Interviewer: The target is an S-protein homolog from Hibiscus syriacus, possibly just one domain of it: MNPWAIRWVWLLSVTLVLAAGRSVFWDTNVEVIIYNDLEDKKDLTIHCKSKDDDLGVRVLSYKEYYDFQFKPHLFGRTLFFCRVTWNGKSHWFDVYRGDRDNGCYESDICVWNVRQNGPCTEILDVCYPWDT

The starting design is a 68-residue minibinder: ERRYTLEEAVEEMRRDLAADPTLSEAQRAYKLRRFEKLVAAKAEALGIDSLTEDQLRRLMVIARRARR

Computed backbone of the complex, before any changes:
Amino acid sequence: MNPWAIRWVWLLSVTLVLAAGRSVFWDTNVEVIIYNDLEDKKDLTIHCKSKDDDLGVRVLSYKEYYDFQFKPHLFGRTLFFCRVTWNGKSHWFDVYRGDRDNGCYESDICVWNVRQNGPCTEILDVCYPWDT
Amino acid sequence: ERRYTLEEAVEEMRRDLAADPTLSEAQRAYKLRRFEKLVAAKAEALGIDSLTEDQLRRLMVIARRARR
């Protein structure tokens, strides 16, 4: 179903920018942003890695964020995963998967809000409960 | 609850950026484009044509938090 005419004007504006940038997909960086959005406002320790890179450990105060950028591989093999720790508990989640995230819904900006029950995507407004 | 059309949301961001004297013109343009990308992606993904106040403020924060 096509959106409203006003929505098409906005999509066309974004499409024109994407045409300039997206036509060279391999040169476009994807930015991942991860917020500490814990309801109890505790510090969040986060450690993100890929197969080839260890991005190091960070401690985030409530509402602070950690971000990184990367160029997606041509064949969609990029995987970043993070371990988060607070209150003595640790959890893992895939923060970026080339087969799932498509440059995070084509915005080149992937935003996660880490909450006590699981990480939530800002764009999709969907939460993924931890498996513990 | 107040809702903002996508046009109203972009104007709110534009006003917010203009009100900050610490930003250069280039920084304002960059942050506005980030905001527009985030709004477009969220609107398309959720099939919505307006944002709540809370959605608007969260995306404004994210857009301003660029490294530049």

How does it sit?

Designer: Structures and outcomes here are all computed, not measured, so read every effect on binding as a prediction. The binder's second and third helices lie against target strands and loops. On helix 2, R34 forms a salt bridge with target E31, L38 rests on target I109, and A41 and K42 meet target I123. Binder K42 and R58 both pair with target E122. On helix 3, I62 nestles against the target's Y35, V111 and E122, and the tail beyond reaches target Y65.

Interviewer: The first candidate makes the binder substitutions A40R and A41L. A40 has no steady contact, while A41 sits on target I123. How does the interaction change?

Designer: It is predicted to be diminished. R40 finds no partner, and L41 only grazes the target's Y105, S107 and I123. The binder shifts, losing the R34 salt bridge and the L38 packing. Leucine may be too bulky here, though the substitutions aren't separated.

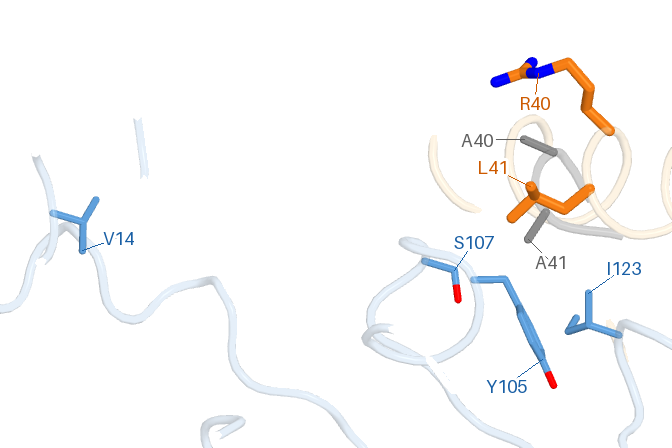
A41L and A40R with target Y105, S107 and I123; old side chains are gray, new ones orange and target residues blue. In every panel, a dashed line is a polar contact in that particular model; the text counts only contacts that most of the models share.

Interviewer: Take K37R with R65H. K37 brushes target S107 and D108, and R65 lies against target Y65 with a backbone hydrogen bond. What happens to recognition?

Designer: Predicted recognition improves, making this the current lead. R37 packs against S107, while H65 touches both target Y35 and Y65 and hydrogen-bonds to Y35. In the shifted pose, binder R58 also reaches target Y35 and N113. A compact polar ring plausibly suits those tyrosines, but either substitution could contribute.

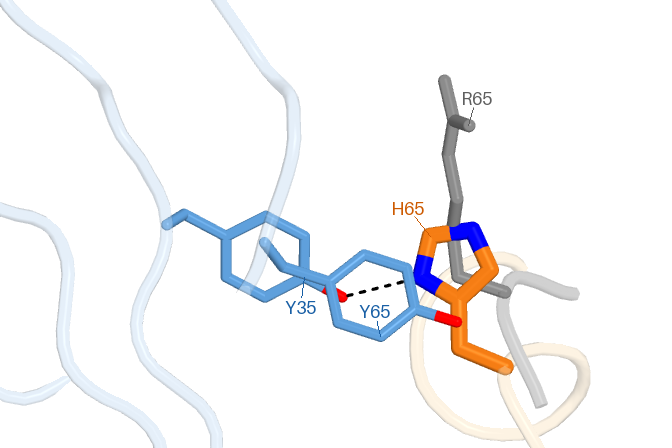
R65H with target Y35 and Y65.

Interviewer: Do A41K and R68K raise binding? In the current lead, A41 contacts target I123 and R68 contacts target Y65.

Designer: No, predicted binding falls sharply. K41 gains a salt bridge with target E106, but K68 has no steady contact, and binder A45 and L46 lose packing. A new charge pair apparently cannot make up for a disturbed fit.

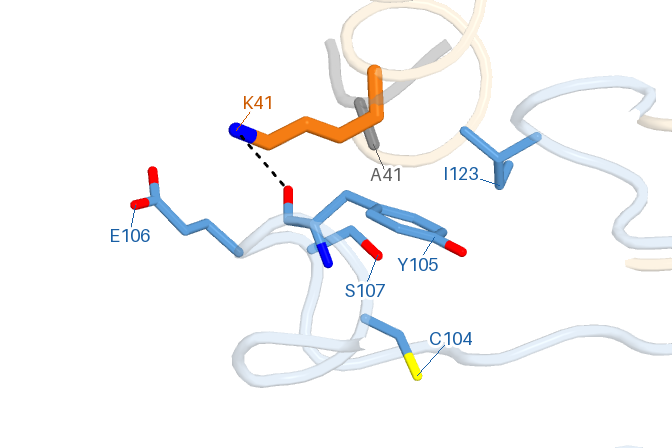
A41K with target Y105, E106, S107 and I123.

Interviewer: Consider L38R, A41L, K42L and I62L. The old residues cover target I109, I123, E122, Y35 and V111. How does the interaction fare?

Designer: It is greatly diminished in the prediction, with no reliable pose. Putting charge against I109 and removing a partner of E122 both look costly, but four simultaneous changes prevent assigning blame.

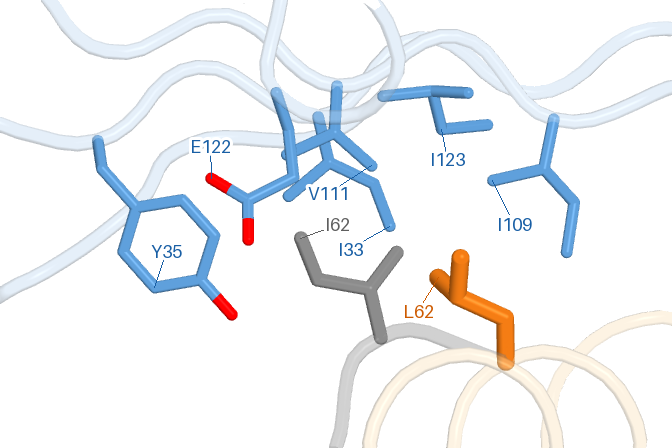
I62L with target Y35, I109, V111 and E122.

Interviewer: How do L38V and L59F alter recognition? L38 rests on target I109, and L59 hardly reaches target E122.

Designer: Modelled recognition worsens. V38 keeps I109 and F59 packs against E122, but binder I62 loses target Y35, and A45 loses target L124. The shorter valine or the larger ring may unsettle neighbouring contacts.

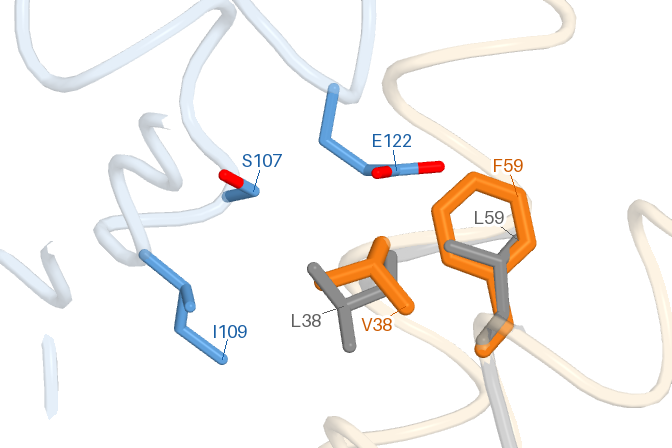
L38V and L59F with target S107, I109 and E122, the old binder overlaid on the new pose.

Interviewer: Do T22S, S24T, Q27E and A45V raise binding? Only A45 has steady contacts, with target Y105 and L124.

Designer: They lower it, according to the prediction. V45 keeps both contacts and adds target I123, while the other three remain unengaged. The contacts don't explain the decline.

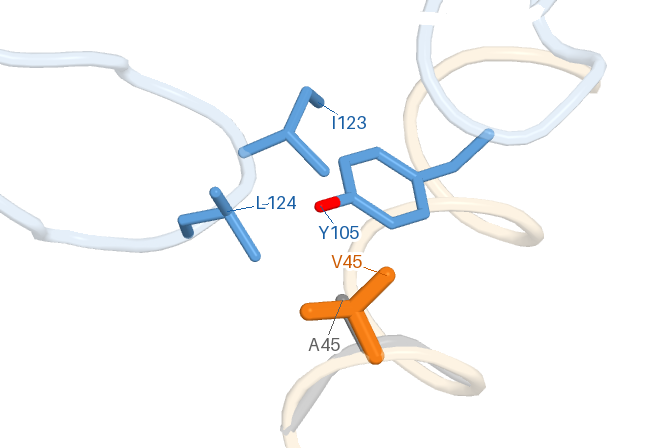
A45V with target Y105, I123 and L124, the old binder overlaid on the new pose.

Interviewer: What do A41T and H65F do to the interaction? A41 meets target I123, and H65 holds the two target tyrosines.

Designer: The computed interaction is much diminished. T41 moves to target Y105, and F65 lies against target E31, I33, Y65 and D67, abandoning Y35. The binder shifts, breaking R34's bridge to E31. Phenylalanine cannot supply histidine's hydrogen bond, which may matter alongside the added bulk at 41.

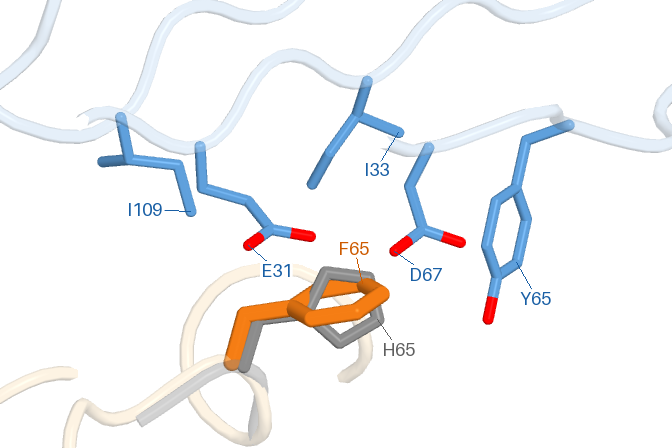
H65F with target E31, I33, Y65 and D67, the old binder overlaid on the new pose.

Interviewer: Neither binder E44 nor D54 touches the target steadily. How do E44M and D54A affect recognition?

Designer: It is predicted to improve, and this becomes the current lead. Neither new residue makes steady contact. The pose shifts, and binder K42 gains a salt bridge with target D125, although A45 loses packing. Removing two negative charges may ease the approach to a site rich in acidic residues.

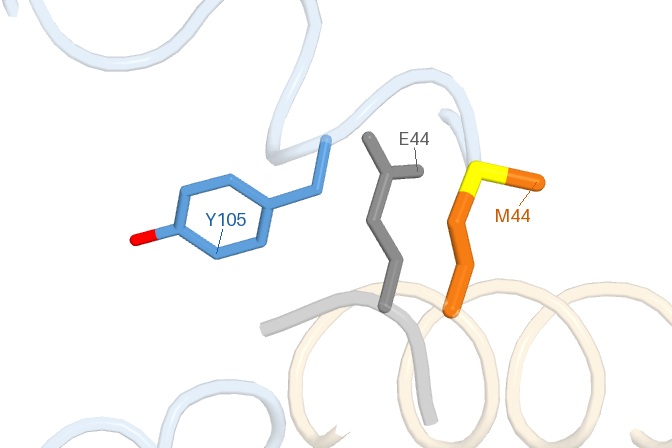
E44M with target Y105.

Interviewer: Do R37M, A41L, Q55M and L59D raise binding? R37 contacts target S107 and A41 target I123, while Q55 and L59 skim target D125 and E122, respectively.

Designer: No, expected binding drops steeply, and no dependable pose emerges. Possible causes include bulk at 41, the lost positive charge at 37, and an aspartate placed near E122.

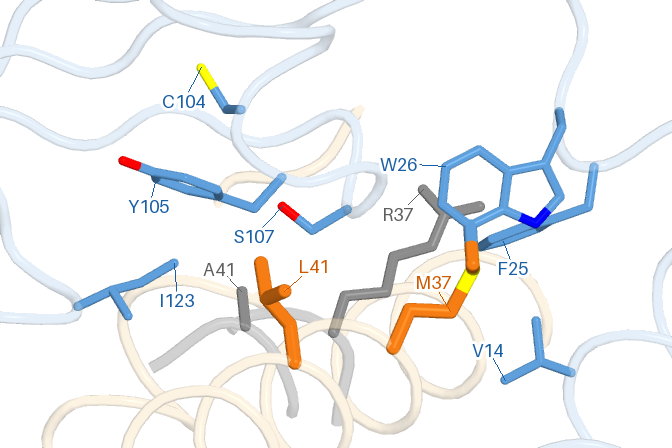
R37M and A41L with target Y105, S107 and I123.

Interviewer: How about the interaction with A41R and A45V? A41 sits on target I123, and A45 now only brushes target I123 and L124.

Designer: The prediction has it greatly diminished. R41 bridges to target E106, hydrogen-bonds to the backbone of target Y105 and keeps I123, while V45 meets L124. Yet the binder shifts, and its L46 loses L124. Larger side chains may prop helix 2 out of position despite their added contacts.

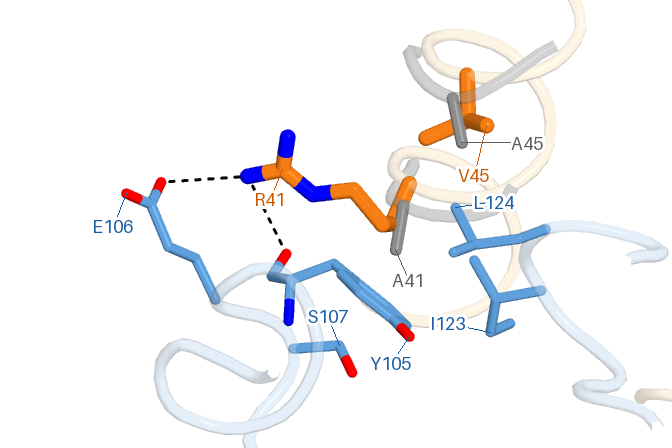
A41R and A45V with target Y105, E106, S107, I123 and L124.

Interviewer: How do R34L and R58A change recognition? R34 engages target E31 and I109, and R58 engages target Y35, N113 and E122.

Designer: Predicted recognition worsens. L34 retains I109, but A58 scarcely reaches E122, and the pose moves. Both salt bridges and the hydrogen bond to N113 disappear, suggesting that greasy contact alone cannot replace this pair of arginines.

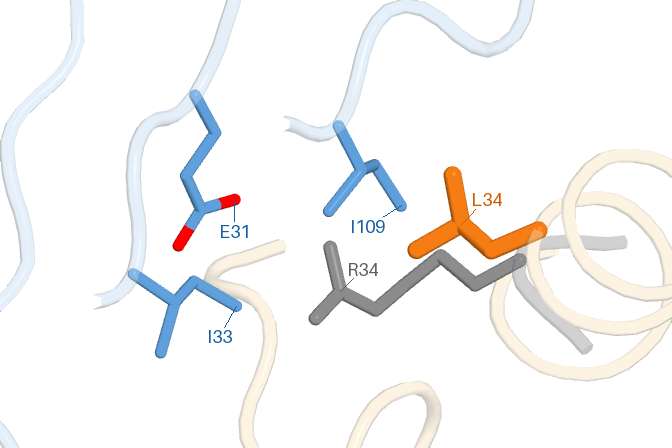
R34L with target E31, I33 and I109.

Interviewer: Do R33S, M44K, V61A and A66G raise binding? None of the old residues has a steady target contact.

Designer: They do in the prediction, giving a new current lead. K44 forms a salt bridge with target E106, and binder L38 adds target I123. G66 grazes target Y65, while S33 and A61 stay unengaged. Going from acidic to neutral to basic at 44 fits the idea of charge complementarity, though other substitutions accompany each step.

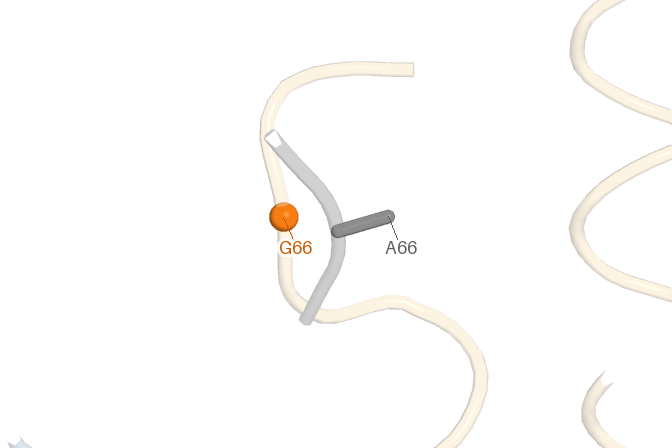
A66G, with no target residue near enough to be drawn.

Interviewer: What do R58W and G66F do to the interaction? R58 holds target Y35, N113 and E122, while G66 lightly touches target Y65.

Designer: The modelled interaction is strongly diminished. W58 keeps Y35 and hydrogen-bonds to E122, but loses the salt bridge and the N113 bond. F66 spreads over target E31, I33 and I109. As with alanine, losing the charge at 58 may hurt, and the ring at 66 could also disturb the fit.

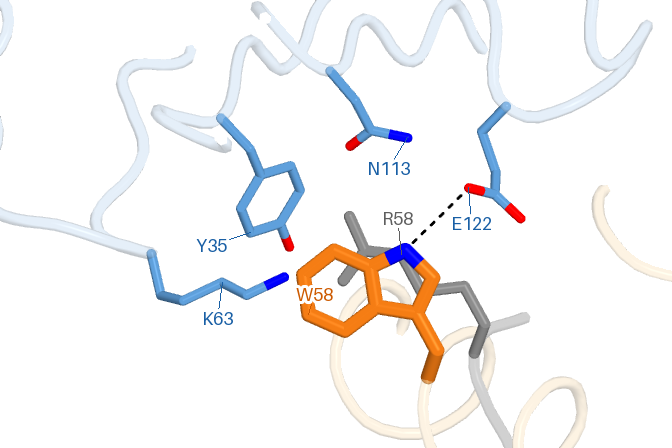
R58W with target Y35, N113 and E122.

Interviewer: How do I62P and H65R alter recognition? I62 lies against target Y35, V111 and E122, and H65 against target Y35 and Y65.

Designer: Predicted recognition becomes far worse, with no trustworthy pose. The starting design docks with arginine at 65, so proline is the likelier culprit: it tends to break helices and replaces a well-placed hydrophobic side chain.

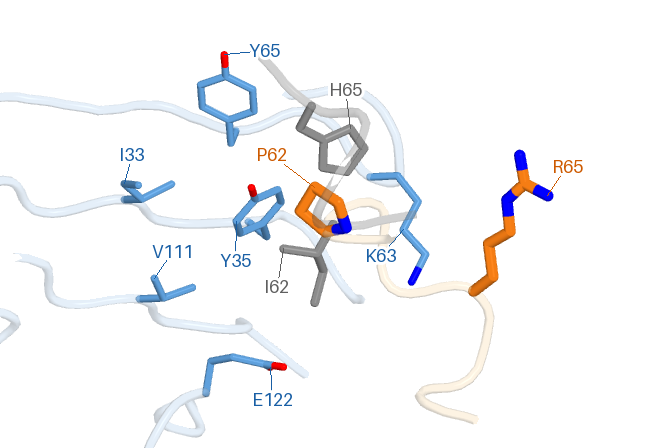
I62P and H65R with target Y35, Y65, V111 and E122.

Interviewer: Do Y30L, R37Q, A45F and G66S raise binding? Y30 and G66 skim target Q69 and Y65, respectively. R37 hydrogen-bonds to the backbone of target S107, and A45 contacts target L124.

Designer: No, computed binding is far lower. L30 has no steady contact, S66 grazes target D67, and Q37 touches S107 without the hydrogen bond. F45 reaches target Y105, E106 and L124, but binder L38 and K42 both lose target I123. The ring may wedge the helix away.

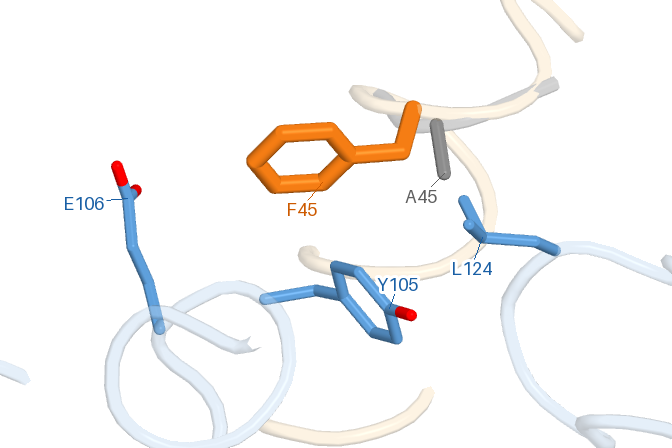
A45F with target Y105, E106 and L124, the old binder overlaid on the new pose.

Interviewer: How does the interaction respond to R34S and L38A? Both old residues cover target I109, with R34 also pairing with target E31 and L38 touching target I123.

Designer: It is predicted to be severely diminished, leaving no reliable pose. Shortening both probably uncovers I109 and removes a charge anchor at the same time.

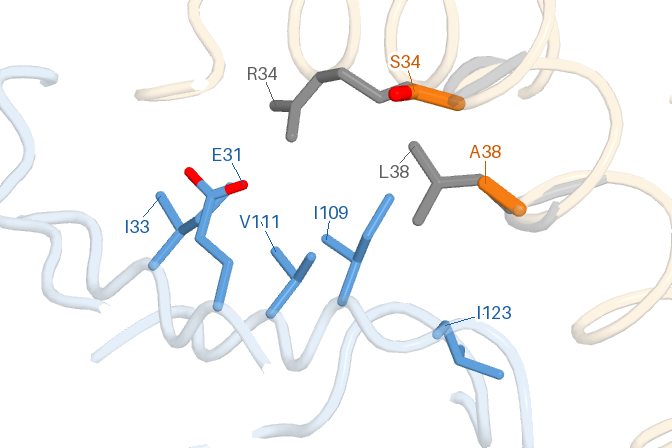
L38A and R34S with target E31, I109 and I123, the variant overlaid on the earlier design's pose.

Interviewer: What do A29V, Y30L, A41L and A45G do to recognition? A29 has no steady contact, Y30 skims target Q69, A41 meets target I123, and A45 meets target L124.

Designer: Modelled recognition worsens greatly. V29 and L30 are unengaged, L41 packs against target Y105, S107 and I123, and G45 hardly reaches L124. Bulk at 41 is again suspect, and glycine may destabilise the helix.

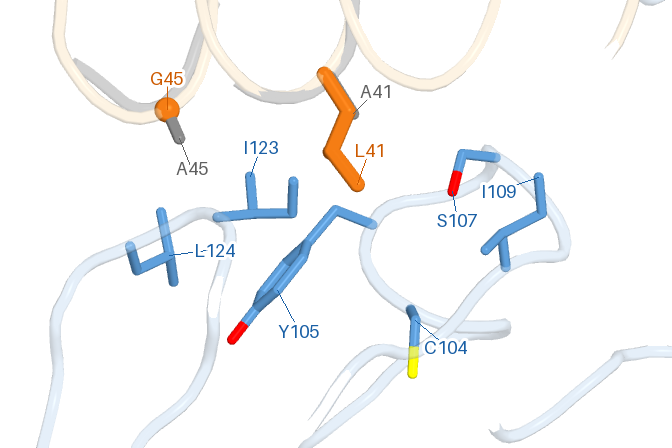
A41L and A45G with target Y105, S107, I123 and L124, the old binder overlaid on the new pose.

Interviewer: Do Y30G and L46I raise binding? Y30 brushes target Q69, and L46 brushes target I123, L124 and D125.

Designer: No, predicted binding is about flat, so the current lead stays. G30 has no steady contact and I46 packs against L124. Both positions seem peripheral enough to tolerate these changes.

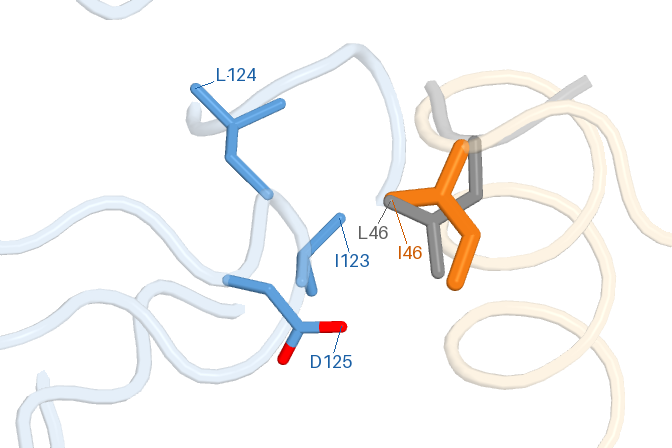
L46I with target I123, L124 and D125.

Interviewer: Which design comes out best overall?

Designer: The one carrying R33S, K37R, E44K, D54A, V61A, R65H and A66G. It has a confidently modelled interface and is predicted to bind far better than the start.

Its sequence is: ERRYTLEEAVEEMRRDLAADPTLSEAQRAYKLSRFERLVAAKAKALGIDSLTEAQLRRLMAIARHGRR

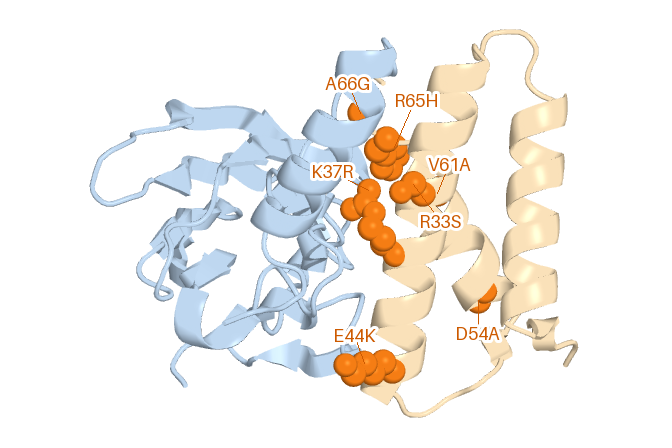
The whole final complex, with the target pale blue, the binder pale orange and side chains that differ from the start as orange spheres.

Interviewer: So what does this target want from a binder?

Designer: The predictions favor hydrophobic packing bordered by positive charge. Binder L38 covers target I109 and I123, and binder I62 meets target Y35 and V111. Around them, binder R34 pairs with target E31, K42 and R58 with target E122, and K44 with target E106. Arginine at 37 hydrogen-bonds to target S107, and histidine at 65 offers a polar ring to target Y35 and Y65.

They also favor alanine at binder positions 41 and 45, facing target I123 and L124. Every candidate altering either fares worse, though always with other substitutions present. Avoid bulk there, even when it adds contacts, and avoid shortening L38, putting proline at 62, stripping the interface arginines or adding acidic side chains near the target's own.